Mutating a minibinder against a Bacteroidales ASCH domain-containing protein

The target was an ASCH domain-containing protein from Bacteroidales, or possibly one domain of it: MKTYVITLSRHFLANHKRAGEETHFKEKFLLGQGLIDYDTPALAKIHTIRANYPLWEKRIKEVQEGRAVLSIRQWTGQPYRSKQVEIATLTAENGVGLQRLEFTDCRLRFPYTDSEWTTMVSLAKNDGLSLNDWVDWFGGYALSEPMAIIHFTKFRY

The starting binder was a three-helix minibinder of 81 residues: MSEERRREIERIVKRFTRKYIRLLRRYVHGQIDEIEYLEGQDVLRKELKRAMRDFTPEQRRAVFKGLRAQAEERMRELLAE

Predicted structure:
């Protein structure tokens, strides 16, 4: 049984306006799994967005077919210089899935999942970020290439 | 598909093409900022979902095909000005 790791950032990274602040992605993820009661006004994090769609397409297919699991982890300290702690293990039973995220034209800012429009507002919310923080987080990405929406739940766009 | 539904699809495509163009023009002319533009897109998508609430998946695809053919082309032209 293969294990694929998804590491949730504990802090906003150095190139973000909120660099060093807590993302609270662990709590937001656990809220989205129904594993905690959460009395802060945080959005549930029900997916993550990663580059390299072909890589994740293969990996998520293996999870959905029961040949792999997703290990959701965080670093205990500095990334790549500390131990990771597993937050959860997800399988096909959790509803793990993949959707292709594309943009028609980065100036128009119309995100597509498969053949339908969605919005950056919806993507940000489900990613566990405000719209402003999401736009700043992904502002340096090459939006001309397809991205992978990796779903932690049964929700789909 | 019924003729009634086909005409409804055409009306929705025309109506929302106009709405998306108006929103983009406000952004291009500096009347709203980037965040307001993105929020406006979300409002319009919610309106579009309501207009299509009784549509089959095939009918929804027809709407999006029409919007891509008309709205995106016109919006791209506006951005090129």
């Amino acid at each position: 049984m293969k294990t694929y790791v998804i590491t949730l950032s504990r802090h906003f990274l150095a190139n973000h306006k909120r660099a060093g602040e807590e993302t609270h992605f662990k709590e937001k993820f656990l809220l989205g799994q129904g594993l905690i009661d959460y009395d802060t006004p945080a959005l549930a994090k029900i997916h993550t967005i990663r580059a390299n769609y072909p890589l994740w397409e293969k990996r998520i297919k293996e999870v959905q077919e029961g040949r792999a699991v997703l290990s959701i982890r965080q670093w205990t300290g500095q990334p790549y210089r500390s131990k990771q702690v597993e937050i959860a293990t997800l399988t096909a039973e959790n509803g793990v899935g993949l959707q292709r995220l594309e943009f028609t034209d980065c100036r128009l800012r119309f995100p597509y999942t498969d053949s339908e429009w969605t919005t950056m507002v919806s993507l940000a919310k489900n990613d566990g970020l405000s719209l402003n923080d999401w736009v700043d987080w992904f502002g340096g990405y090459a939006l001309s290439e397809p991205m992978a929406i990796i779903h932690f739940t049964k929700f789909r766009y | 598909m019924s003729e009634e539904r086909r005409r409804e699809i055409e009306r929705i495509v025309k109506r929302f093409t106009r709405k998306y163009i108006r929103l983009l023009r406000r952004y291009v002319h500096g009347q709203i900022d980037e965040i307001e533009y993105l929020e406006g897109q979300d409002v319009l998508r919610k309106e579009l979902k309501r207009a299509m609430r009784d549509f089959t998946p095939e009918q929804r695809r027809a709407v999006f095909k029409g919007l891509r053919a008309q709205a995106e082309e016109r919006m791209r032209e506006l951005l090129a000005e």

The site consisted mostly of target loops between T104 and T119, where hydrophobic L108, F110 and W117 lay among charged D105, R107, R109 and E116. Target helices added M120, V121 and L131. The binder met this surface mainly with helices 2 and 3. Throughout, residues numbered above 100 are the target's and all others are the binder's.

All structures and binding outcomes here were computed, not measured. Each design was made from, and compared with, the best so far, called the parent.

Introducing R45F/K65A greatly increased the binder's predicted affinity. On helix 2, R45 had lain against W117, T118 and T119 and hydrogen-bonded to the W117 backbone. F45 gave up that bond but kept the same neighbors, suggesting that a nonpolar ring suited this patch. Position 65 had no lasting target contact before or after, though its contribution could not be separated. This design became the parent.

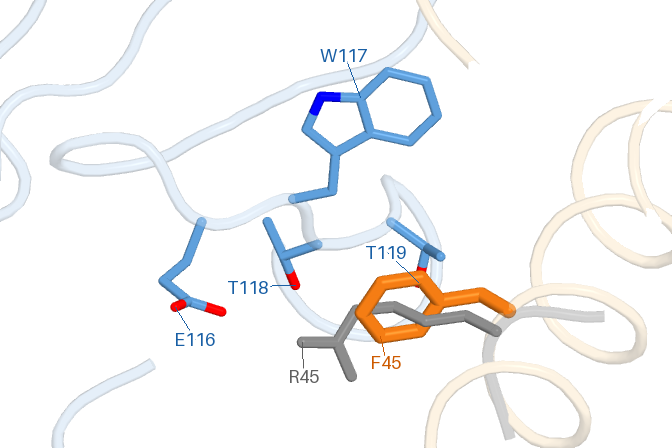
R45F beside target E116, W117, T118 and T119, with the old side chain gray, the new one orange and target residues blue. Dashes in these pictures mark polar contacts in a single prediction; a bond that most other predictions lack is treated as absent in the text.

Carrying K46N/M75E, the modeled complex appeared much less stable than the parent, and both mutations were dropped. On helix 3, M75 had rested against R107 and L108, whereas E75 touched C106. Binder E72 also came near the like-charged D105, so lost hydrophobic contact and crowded negative charges may both have hurt. Position 46 stayed off the interface.

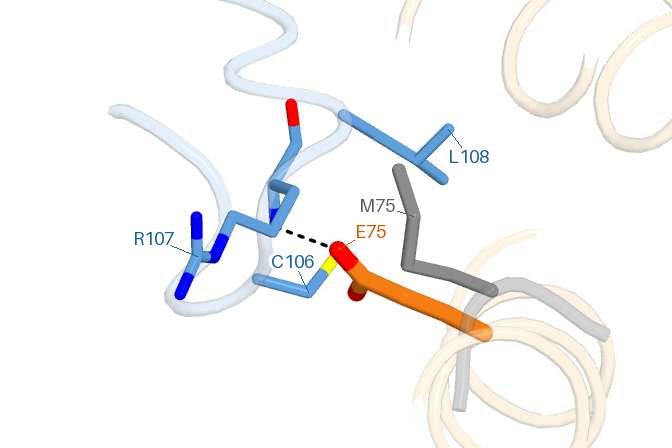
M75E with target C106, R107 and L108.

With L24A/E72K/M75E, the binder's predicted hold tightened greatly. This time E75 hydrogen-bonded to T104 and kept contact with L108. On helix 1, A24 reached L108, which L24 had not, while F16 met F110 and Y27 bonded to R109. K72 only grazed T104 and Y112. Perhaps the smaller alanine let helix 1 settle closer, while removing the acid at 72 made room for one at 75. All three were carried forward, a reminder that one mutation can fare differently in different company.

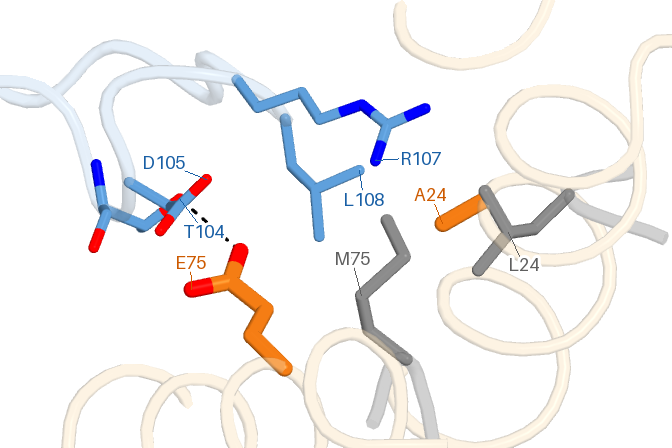
M75E and L24A with target T104, D105, R107 and L108.

Introducing Y20L/F64N/R68V sharply decreased predicted affinity. L20 still touched F110, but on helix 3, N64 traded contact with W117 for a hydrogen bond to E116, and V68 lost arginine's bond to Y112. Removing aromatic surface beside F110 and W117 was a plausible cost. The parent was kept.

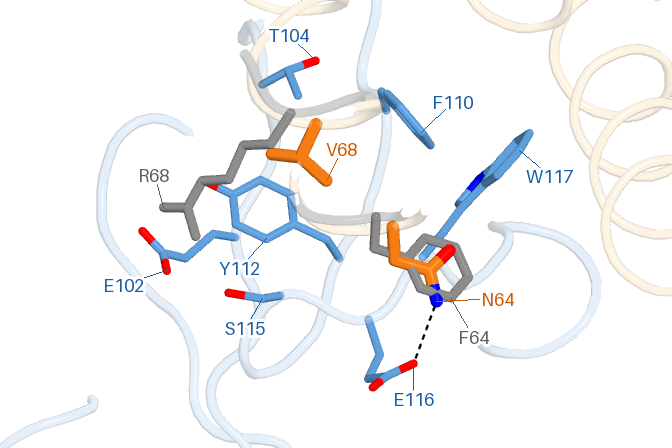
F64N and R68V near target Y112, E116 and W117.

Carrying Y20F/E34L, the complex was predicted to be far less stable, and the parent stood. F20 kept F110 and added W117. On helix 2, however, L34 lost glutamate's salt bridge to R109 and merely brushed V135, and the Y27 bond to R109 also went. Depriving that arginine of polar partners may have outweighed the added aromatic contact.

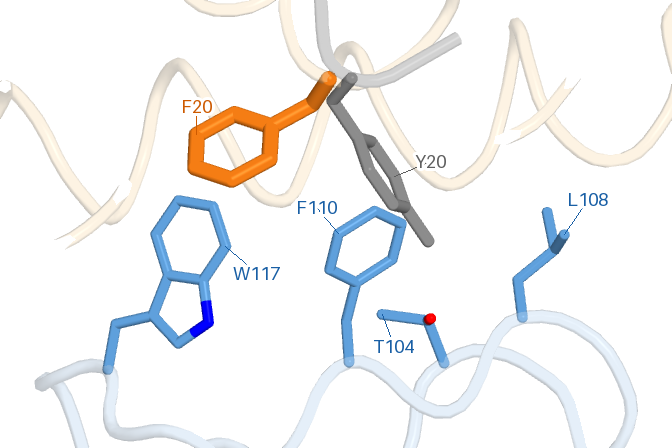
Y20F with target L108, F110 and W117.

With Y20M/E75R, the modeled hold loosened greatly, so neither was kept. M20 stayed against F110, while R75 left T104 and L108 for a salt bridge with D105. A24 also lost L108, and Y27 its bond to R109. The new charge pair apparently did not make up for these changes.

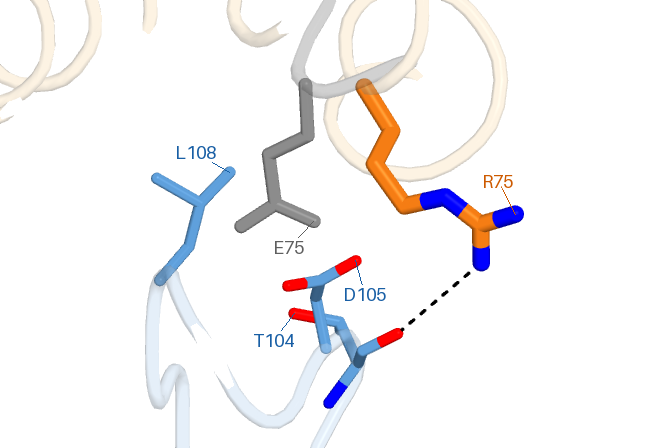
E75R with target T104, D105 and L108.

Introducing F45V/R60A/L78H lowered predicted affinity steeply, leaving the parent in place. In the parent, F45 spanned F110, W117, T118 and T119; the smaller valine no longer reached T118. On helix 3, A60 lost the salt bridge to E116, and H78 lost a faint contact with L108. Both reduced burial and the missing charge pair could have mattered.

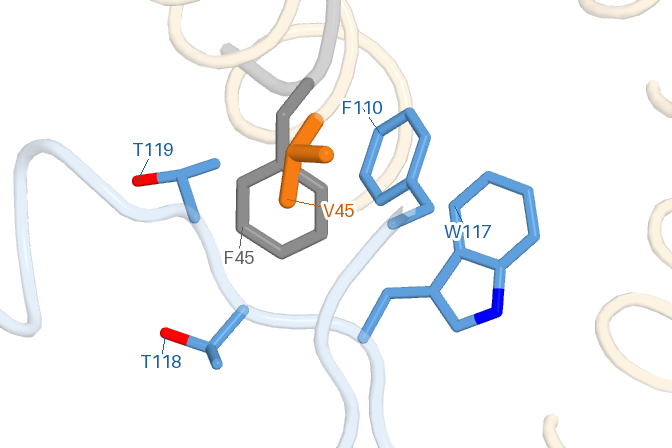
F45V with target F110, W117, T118 and T119.

Carrying I21M/M52I, the modeled complex appeared more stable than the parent. Neither position, on helices 1 and 2 respectively, touched the target consistently before or after, although binder L79 gained contact with R107. The contacts did not really explain the gain; adjusted packing within the binder was one possibility. This design became the parent.

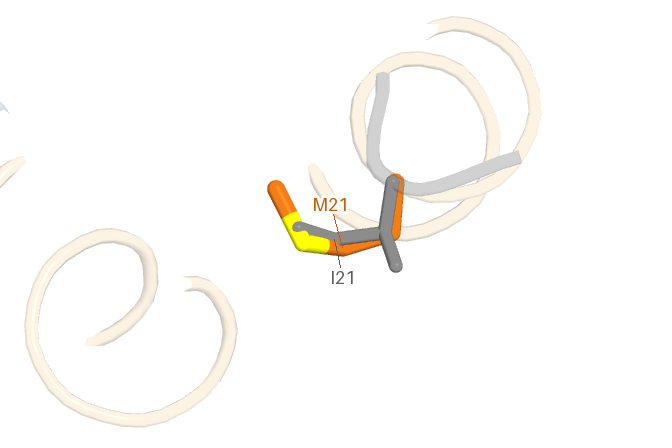
I21M, with no target residue close enough to be drawn.

With E39K/D42P, the predicted hold became much looser, and the pair was discarded. K39 settled against L131, which E39 had only skimmed. P42 remained beside T119 and V121 but lost aspartate's hydrogen bond to T119, and Q41 switched its bond from the backbone of L108 to that of R109. Proline lacks a backbone amide hydrogen and may also have distorted helix 2.

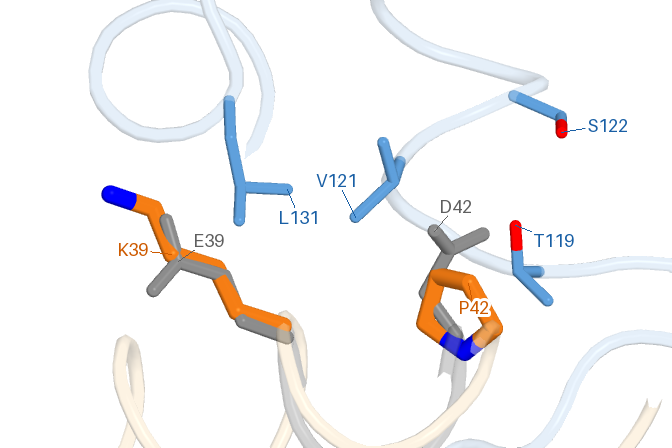
D42P and E39K with target T119, V121, S122 and L131.

Introducing F45T/F64Y greatly reduced computed affinity, and the parent was retained. T45 kept only T119 from the broad patch that phenylalanine had covered. Y64 preserved contact with E116 and W117 and added a hydrogen bond to E116. As with valine, shrinking position 45 looked costly, though it was not tested alone.

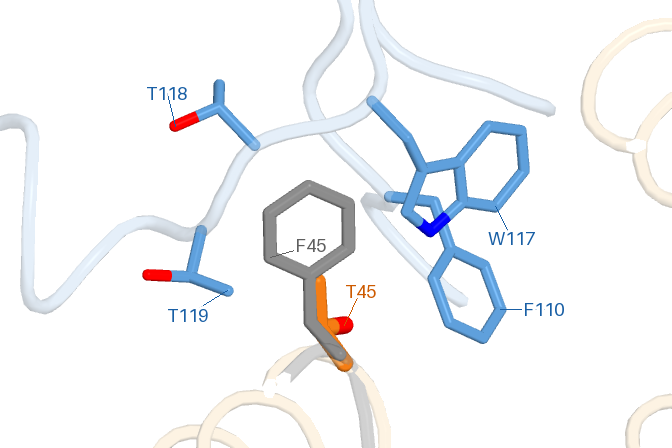
F45T with target F110, W117, T118 and T119.

Carrying Q41W/R60Y, the modeled complex looked far less stable and was set aside. On helix 2, W41 touched F110 and T119 but lost glutamine's hydrogen bond to the L108 backbone. Y60 replaced the E116 salt bridge with hydrogen bonds to E116 and the W117 backbone. F16, A24 and Y27 all lost contacts, suggesting that the added bulk disturbed the seating of helix 1.

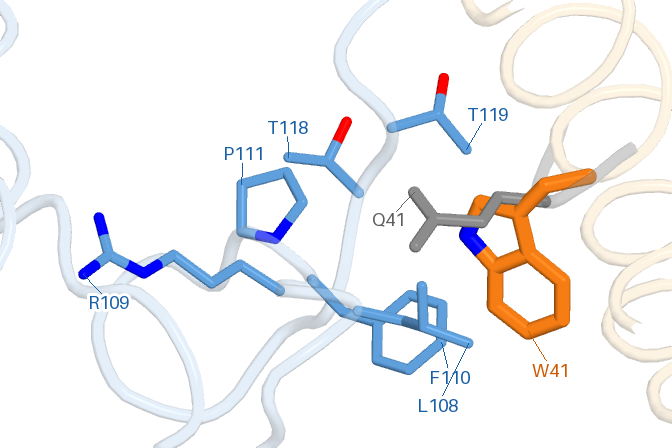
Q41W near target L108, R109, F110 and T119.

With L38F/D42A/L67Q, the predicted hold loosened, and the parent stayed. On helix 2, F38 kept leucine's contacts with M120 and L131 and added R109 and V135. However, A42 could not hydrogen-bond to T119, and Q67 on helix 3 moved from W117 to F110. Those losses may have outweighed the ring's wider reach.

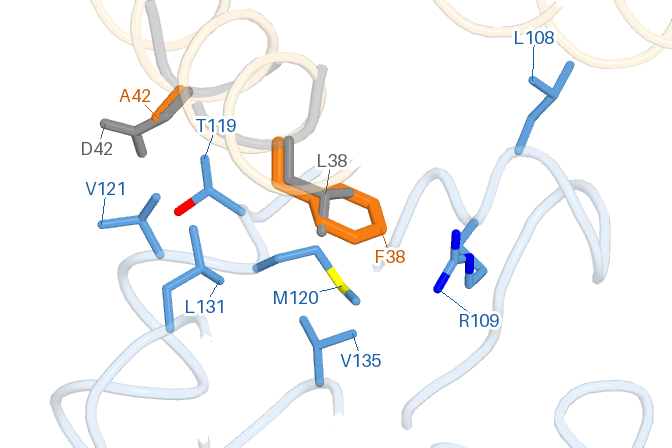
L38F and D42A near target R109, T119, M120, V121, L131 and V135.

Introducing V28S/L38F/L79Q cut predicted affinity sharply, and none was retained. F38 made the same contacts as in the previous design. S28 on helix 1 lost R107, while Q79 near the end of helix 3 lost L108 and scarcely reached R107. The original nonpolar side chains probably suited L108 and the aliphatic stem of R107 better.

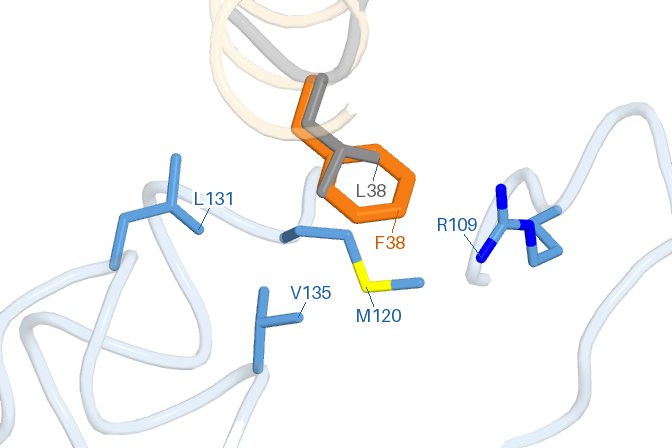
L38F with target R109, M120, L131 and V135.

Carrying F64L/L79E, the complex was computed to be much less stable, so the parent remained. L64 still touched E116 and W117, though without an aromatic face. E79 formed a salt bridge with R107 but left L108. As with R75, a new charge pair came at the expense of contact with that leucine, which may have been a poor exchange.

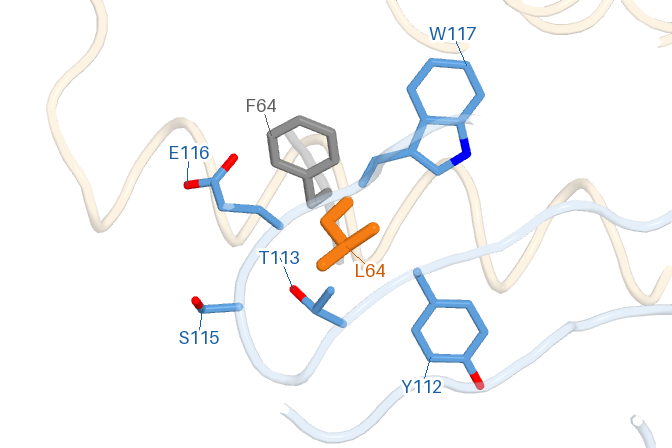
F64L near target Y112, E116 and W117.

With Y20M/L79Q, the modeled hold weakened greatly, and both were dropped. M20 retained F110, Q79 again withdrew from L108, and A24 and Y27 lost their links to L108 and R109. Each mutation had now fared poorly with different partners, which hinted at a preference for Y20 and L79 without isolating either.

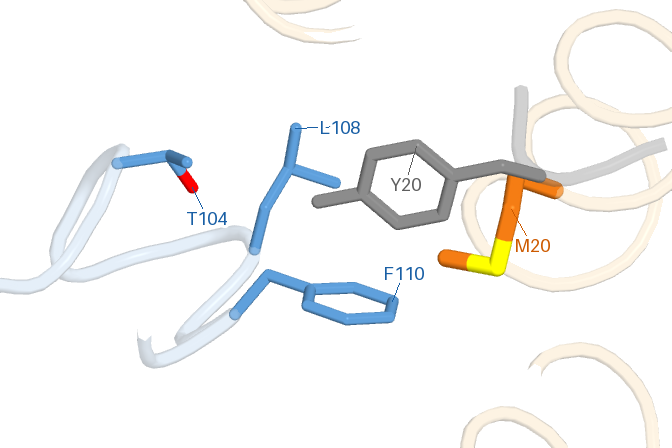
Y20M with target T104, L108 and F110.

Introducing Q41F/A71E caused a large fall in predicted affinity, and the parent was kept. F41 lay against F110, W117 and T119 but, like tryptophan, made no bond to the L108 backbone. On helix 3, E71 touched T104 and C106 where alanine had touched W117. The lost bond and the larger, charged residue at 71 were both possible causes.

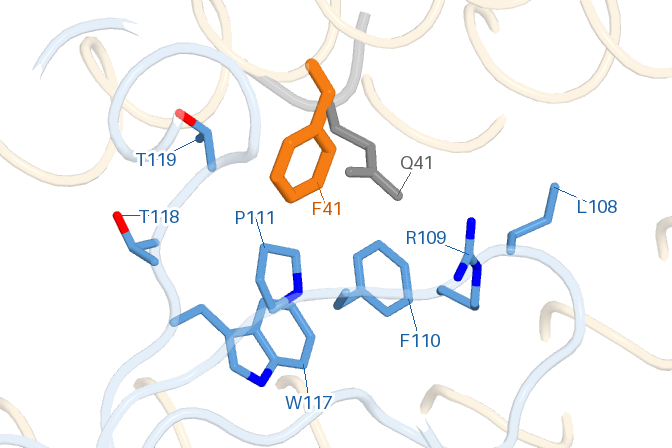
Q41F near target L108, F110, W117 and T119.

Carrying D33S/F45Y, the modeled complex appeared less stable and was not taken forward. Position 33, in a binder loop, stayed clear of the target. Y45 kept W117, T118 and T119 and bonded to the W117 backbone, as R45 once had, but lost F110. This again suggested that nonpolar fit mattered more here than a hydrogen bond.

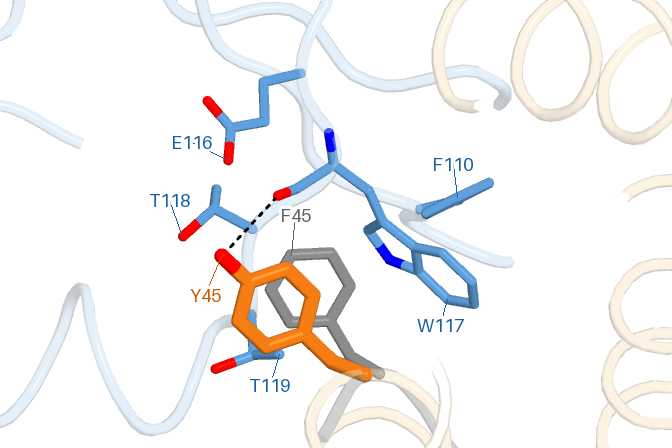
F45Y near target F110, W117, T118 and T119.

With I35L/D42I/F64M, the predicted hold loosened greatly, and the design was discarded. In the parent, I35 touched L131 and N132, D42 bonded to T119, and F64 lay against E116 and W117. The variant could not be placed reliably on the target, so its contacts were unknown, although an isoleucine side chain could not have supplied the bond to T119.

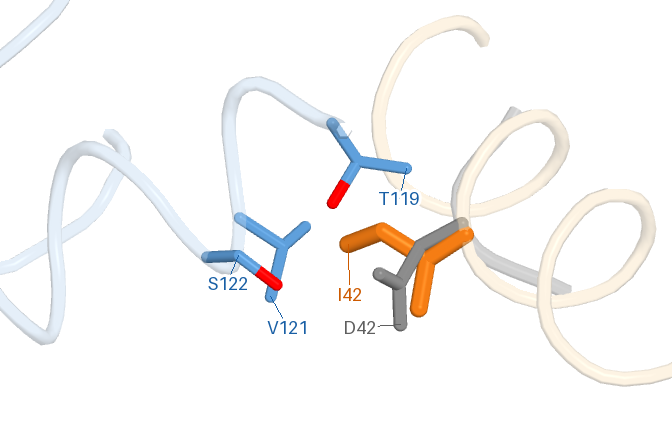
D42I, laid onto the parent's pose, with target T119, V121 and S122.

The best design overall carried I21M/L24A/R45F/M52I/K65A/E72K/M75E, had a confidently modeled interface, and was predicted to bind far better than the start: MSEERRREIERIVKRFTRKYMRLARRYVHGQIDEIEYLEGQDVLFKELKRAIRDFTPEQRRAVFAGLRAQAKERERELLAE

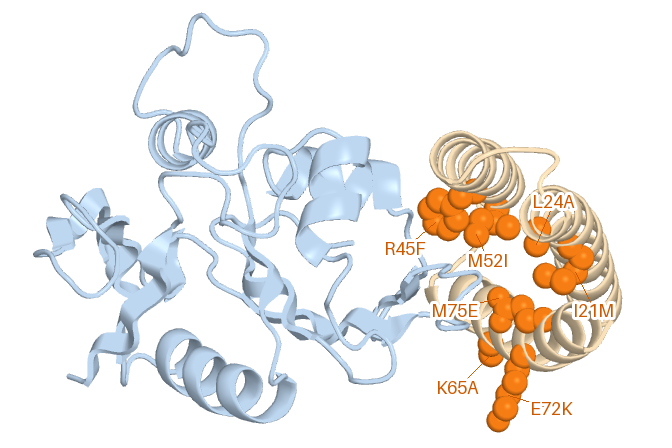
The final complex, with the target pale blue, the binder pale orange and side chains that differ from the start as orange spheres.

Because the mutations came in groups, preferences at single positions remain inferences. The predictions favored aromatic and nonpolar cover over target F110 and W117, supplied by F45 together with F16, Y20, F64, L67 and a small A71. Around target R107 and L108 they favored small A24 and hydrophobic V28 and L79, while I35 and L38 covered the helical patch around L131. They also favored specific polar partners: Y37 and Q41 for the L108 backbone, D42 for T119, Y27 and E34 for R109, K49 and R60 for E116, R68 for Y112, and E75 for T104 when accompanied by A24 and K72.

The predictions disfavored designs with a smaller or more polar residue at 45, an aromatic at 41, a polar residue at 79, or replacements for Y20, D42 or F64. They also argued against gaining a salt bridge or hydrogen bond at the price of uncovering target L108, F110 or W117.